User: The target is small ribosomal subunit protein uS8 from Halothermothrix orenii: MNITDPIADMLTRIRNANDTNKDVVNIPASNMKISIARILKEEGYIKDYKVIEKKPQNALRIYLKYSKNGEKVISGLKRISKPGLRVYVKKDEVPKVLGGLGIAVLSTSRGILTDKQARQEGIGGEVLCYVW

The starting design is a 73-residue minibinder: SDMSEEERKAYAKDLERFLYDALKKDLSEEVKEEIRKIIEELEEKRKKAGGAPPMEDITELKFQFRKILIENQ

Structure prediction before any mutation:
Amino acid sequence: MNITDPIADMLTRIRNANDTNKDVVNIPASNMKISIARILKEEGYIKDYKVIEKKPQNALRIYLKYSKNGEKVISGLKRISKPGLRVYVKKDEVPKVLGGLGIAVLSTSRGILTDKQARQEGIGGEVLCYVW
Amino acid sequence: SDMSEEERKAYAKDLERFLYDALKKDLSEEVKEEIRKIIEELEEKRKKAGGAPPMEDITELKFQFRKILIENQ
Repeated sequence: MNITDPIADMLTRIRNANDTNKDVVNIPASNMKISIARILKEEGYIKDYKVIEKKPQNALRIYLKYSKNGEKVISGLKRISKPGLRVYVKKDEVPKVLGGLGIAVLSTSRGILTDKQARQEGIGGEVLCYVW
Repeated sequence: SDMSEEERKAYAKDLERFLYDALKKDLSEEVKEEIRKIIEELEEKRKKAGGAPPMEDITELKFQFRKILIENQ
């Protein structure tokens, strides 16, 4: 069975693992998913990520983050642009999530960026997802 | 990860601005006191670091602030 939206699949796997208090989730790797994981780590939503070499496809291992009280650090994940309905924004339309406390992840001509990075670069792009 | 000191300074300054802006909103004094505690912790982290705090300290404070706002909608 083919995965129609690999990014939505990634977000669903992370959400499900968080909701069941897992420490780790393994996801089929791709360059796009690795770039999203990099942003999640840089923004403090996950502890770490690693690419595990295996056949026929590498795995992206994500180490999930919880507060000292056991609360999920990721409060929400939302897929925005989808294969059946892409969402593009111009530089002046780059969204804010929770007024800037969350992030939007964009695919741009300069690579995979947060909304803050895209505004700093003065570019728009495809809005992949929101994280808060 | 390996964010530069200048990048960490910008992240911390942006968080500080957002915290002070929130104090101007119509929030309960109980919520405002929680926000003031985060401001104090950010300053203590700056003093301890002698400059921009490590990113893990900044993102932890940002997470605490996010939770306050989510829980008080």

How does it sit on the target?

Reply: Every structure and outcome here is computed rather than measured. The binder's third helix makes most of the interface. Its K62, F65 and L69 gather around target L101, while R66 lies against target Y45, L98, L101 and W132, hydrogen bonding to Y45 and the L101 backbone. Binder I70 meets target L98, F63 meets target S67 and V73, and T59 rests on target E43 and G44. From the first helix, F18 covers target G99 through L101, and Y11 hydrogen bonds to target E43.

User: Round 1 changes the binder's Y to N at position 11, T to H at 59, K to I at 62 and R to Q at 66. What happens?

Reply: It ranks far lower than the start, which remains the current lead. The binder cannot be placed reliably, so its new contacts are unknown. Shorter side chains at 11 and 66 may fail to reach target E43 and Y45, but no single change can be blamed.

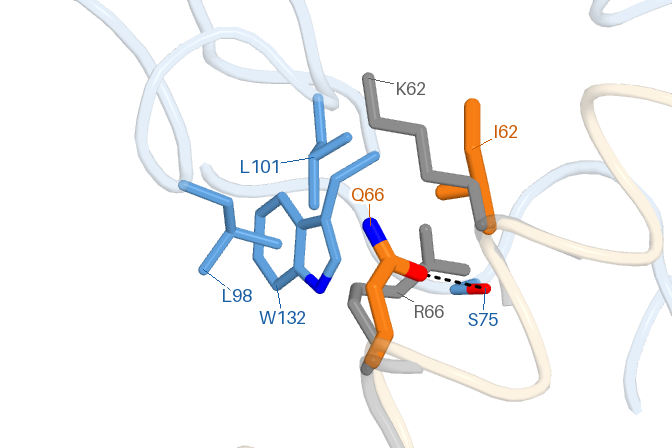
R to Q at 66 and K to I at 62 near target S75, L98, L101 and W132, with the old binder overlaid on the new pose, old side chains gray, new ones orange and target residues blue. Each close-up shows one of several predicted models, with close polar atoms joined by dashes; a bond that most other predictions lack is treated as absent in the text.

User: And round 2, with M to F at position 55 and T to V at 59?

Reply: The calculation strongly disfavors it. F55 only grazes the target, as methionine does, and V59 keeps target G44 but leaves E43. Binder E56 gains a salt bridge to target K65, yet Y11 loses its hold on target E43. Leaving that glutamate unattended may be the cost.

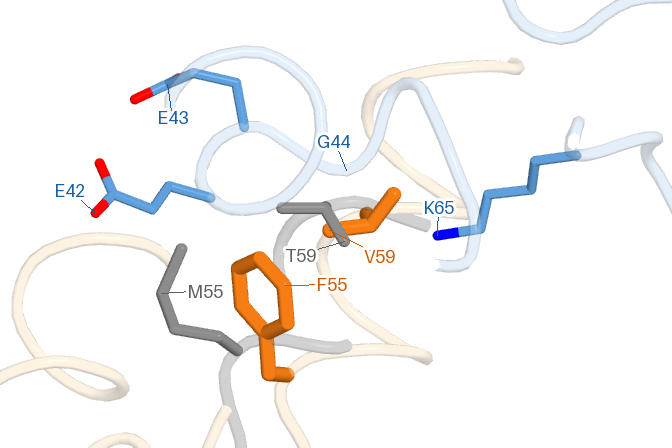
T to V at 59 and M to F at 55 beside target E42, E43, G44 and K65.

User: Round 3 combines Y to R at position 11, D to E at 14, M to F at 55 and T to V at 59. How does it fare?

Reply: It ranks higher and becomes the current lead, carrying all four changes forward. R11 replaces the tyrosine's hydrogen bond with a salt bridge to target E43. E14 bridges to target K116, which the shorter aspartate only brushes. F55 and V59 both rest on target G44, and binder E56 pairs with target K65, although R66 loses its original hydrogen bonds.

Only positions 11 and 14 differ from round 2, so together they account for the recovery, probably by matching the target's charges.

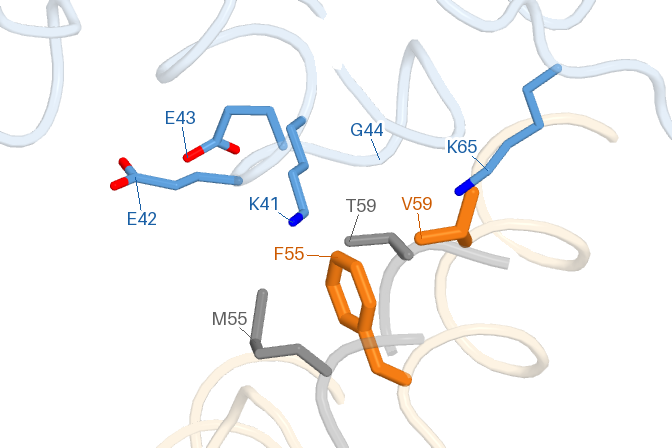
T to V at 59 and M to F at 55 with target K41 through G44 and K65.

User: What about round 4: R to K at position 11, F to E at 18, E to D at 60 and K to E at 62?

Reply: This ranks far below the current lead, with no dependable pose. In the lead, R11 pairs with target E43, E60 touches target S67 and K68, and F18 and K62 flank target L101. Putting carboxylates beside that leucine is a plausible penalty, though the other changes may contribute.

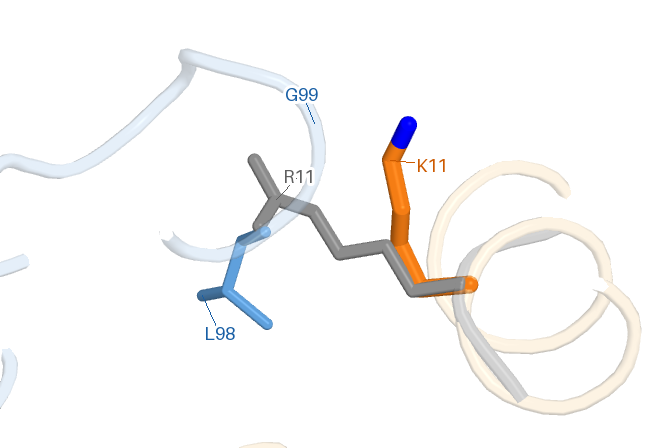
R to K at 11, with the old binder overlaid on the new pose and target L98 and G99 drawn.

User: Round 5 brings R to Y at position 11, V to Q at 59, F to T at 63 and K to R at 67. Where does it land?

Reply: Far lower. Y11 offers target E43 a hydrogen bond in place of a salt bridge. Where F63 spans target S67, E71, K72 and V73, the small threonine reaches only V73. Q59 and R67 add hydrogen bonds to the target backbone, and R67 keeps the lysine's salt bridge to target E71, but these apparently cannot offset the lost charge pairing and packing.

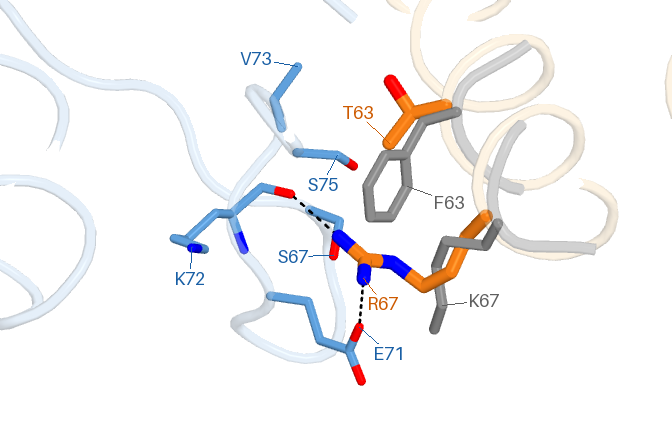
F to T at 63 and K to R at 67 among target S67, E71, K72, V73 and S75.

User: In round 6, it is F to L at position 18, K to E at 24, A to P at 52 and F to L at 65. The result?

Reply: The ranking is essentially unchanged, and the current lead stays. L18 still meets target G100 and L101, and L65 still meets L101, suggesting that neither site needs an aromatic ring. Binder positions 24 and 52 make no lasting target contact before or after.

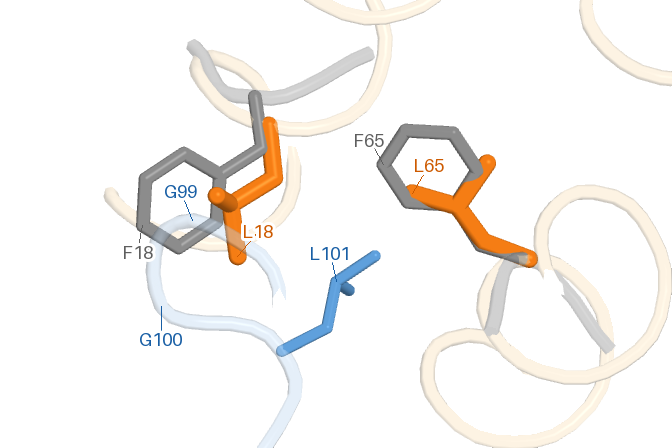
F to L at 18 and 65 around target G99, G100 and L101.

User: How does round 7 do, with R to Y at position 11, E to Q at 56, V to N at 59 and Q to V at 73?

Reply: It is heavily disfavored, and its placement is uncertain. The changes remove the charges that pair with target E43 and K65, which may explain the drop. They also put a polar amide where valine meets target G44. Binder Q73 only skims target L98 in the lead.

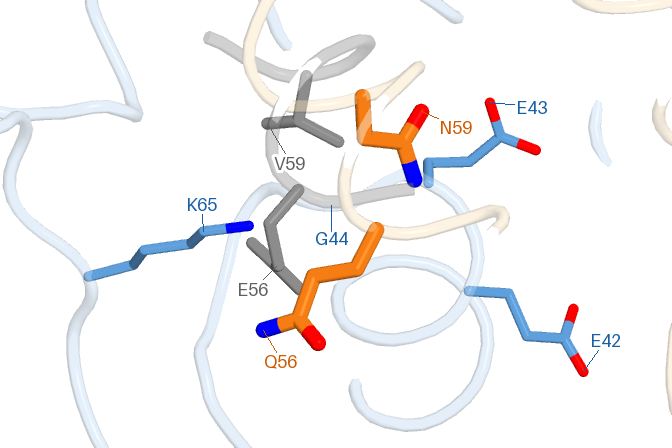
V to N at 59 and E to Q at 56 with target E42, E43, G44 and K65.

User: Round 8 has V to Y at position 59, F to Y at 63, R to M at 66 and K to H at 67. What follows?

Reply: A much lower rank. Both tyrosines add hydrogen bonds to the target backbone. However, M66 loses the arginine's contact with target Y45 and its bond to the V73 backbone, H67 trades the salt bridge with target E71 for a hydrogen bond to S75, and binder L69 leaves target L101. These losses may outweigh the gains, but their separate effects are unknown.

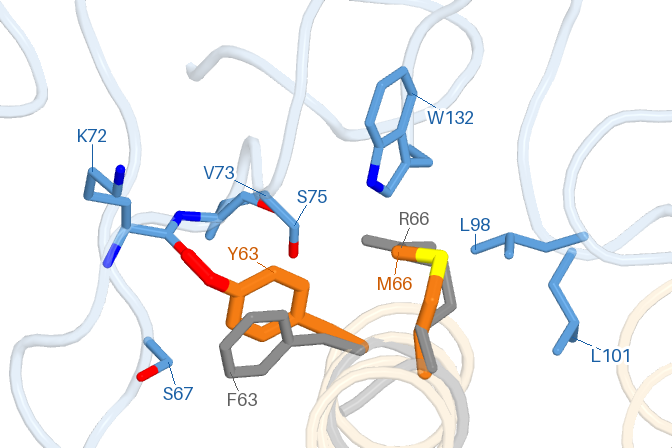
F to Y at 63 and R to M at 66 with target S67, K72, V73, S75, L98, L101 and W132.

User: And L to F at position 27 with E to Q at 34, in round 9?

Reply: It ranks about level with the current lead and is not kept. Position 27 is in a binder loop and 34 in the second helix, and neither engages the target steadily in either form.

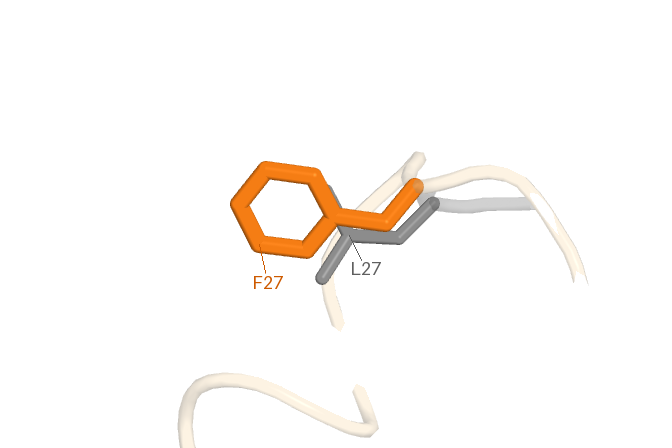
L to F at 27, with no target residue near enough to draw.

User: Round 10 makes F to L at position 18, F to A at 65, K to P at 67 and I to W at 70. How does it compare?

Reply: It falls far down the ranking, and no trustworthy pose emerges. Proline removes the partner of target E71 and may distort the third helix. Alanine offers target L101 little surface, and tryptophan may crowd the spot where I70 meets target L98 and W132. L18, tolerated in round 6, is a less likely cause.

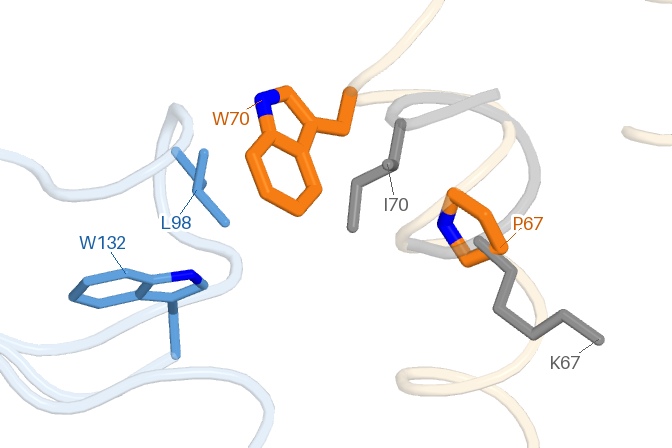
I to W at 70 and K to P at 67 near target L98 and W132, with the old binder overlaid on the new pose.

User: What of round 11, F to H at position 18 and L to I at 69?

Reply: The calculation slightly favors it, making it the current lead. Both new side chains keep contact with target L101, and binder R66 regains its hydrogen bond to that residue's backbone. The fit may be subtly better, but the same bond appears in round 6 without a gain.

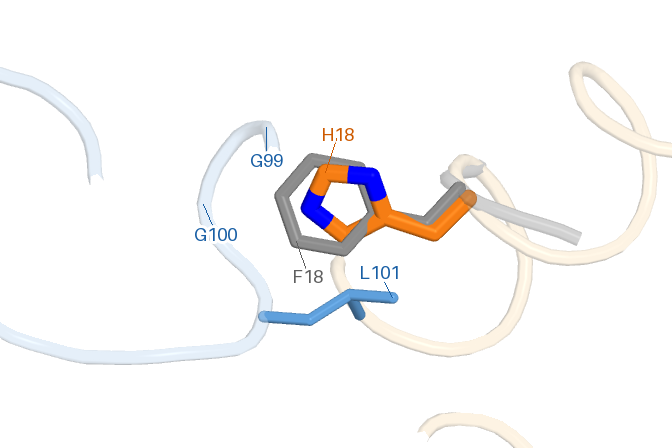
F to H at 18 beside target G99, G100 and L101.

User: Round 12 changes the binder's Y to K at position 20, E to D at 41, E to N at 43 and F to L at 65. What is the outcome?

Reply: It ranks slightly higher, and all four changes enter the current lead. L65 takes over the phenylalanine's contact with target L101, while the other three positions have no stable target contact. Binder F55 now also leans on target E43, but the contacts do not clearly explain the gain.

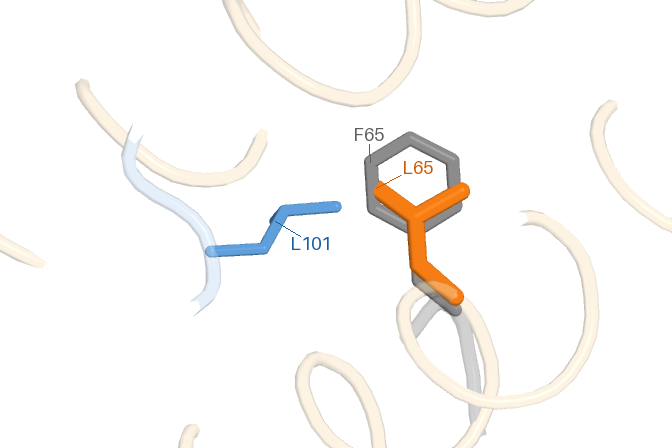
F to L at 65 next to target L101.

User: How about round 13, A to P at position 52 and E to D at 56?

Reply: Roughly a tie, so neither change is retained. D56 preserves the salt bridge to target K65, suggesting that charge matters more than length here. Binder position 52 stays off the interface.

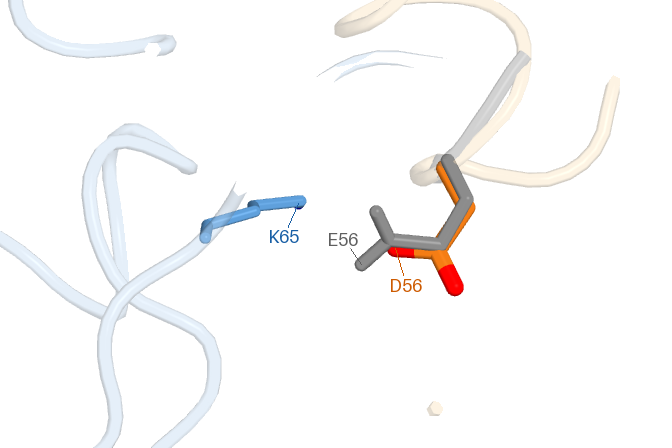
E to D at 56 with target K65.

User: Round 14 has M to R at position 3, H to Q at 18, E to D at 60 and Q to I at 73. Where does it rank?

Reply: Lower than the current lead. R3 and Q18 gain hydrogen bonds to the backbones of target E42 and G100, respectively, while positions 60 and 73 lose their faint contacts. Elsewhere, binder E14 loses its salt bridge to target K116, R11 sits near that same positive residue, and F55 slips off target E43 and G44. Those shifts may explain the decline.

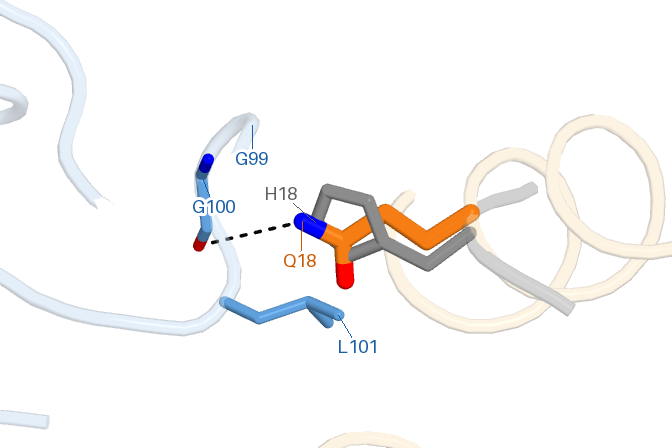
H to Q at 18 beside target G99, G100 and L101.

User: Which design is best overall?

Reply: The round 12 design, which holds the changes from rounds 3, 11 and 12 and ranks far higher than the start, with a confidently predicted interface: SDMSEEERKARAKELERHLKDALKKDLSEEVKEEIRKIIEDLNEKRKKAGGAPPFEDIVELKFQLRKIIIENQ

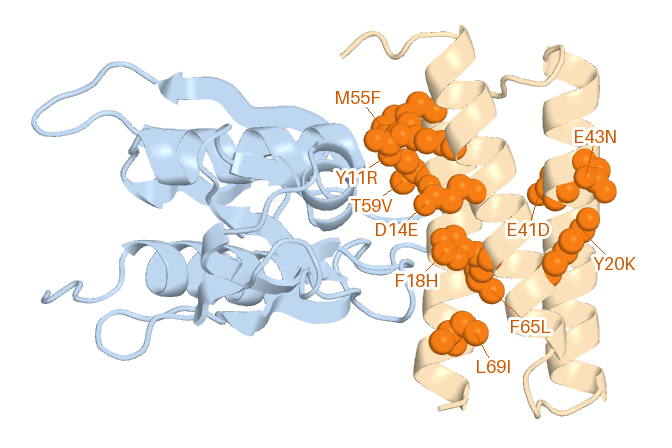
The whole final complex, with the target pale blue, the binder pale orange and side chains that differ from the start as orange spheres.

User: What does this target want from a binder?

Reply: The predictions favor a packed center with matched charges around it. Binder H18, K62, L65 and I69 surround target L101, with some freedom of shape at 18, 65 and 69. I70 covers target L98 and W132, R66 supplies both a long packing surface and hydrogen bonds to the target backbone, and a broad ring at 63 spans target S67 and E71 through V73.

Around that center, they favor arginine at 11 for target E43, glutamate at 14 for target K116, and either acid at 56 for target K65. Nonpolar F55 and V59 cover target G44, but are favored only alongside R11 and E14.

The predictions disfavor combinations that remove those salt bridges, put acids beside target L101, replace R66, shrink F63 or place proline within the third helix, though each warning comes from changes made in groups. Extra hydrogen bonds to the target backbone do not make up for such losses in these rankings.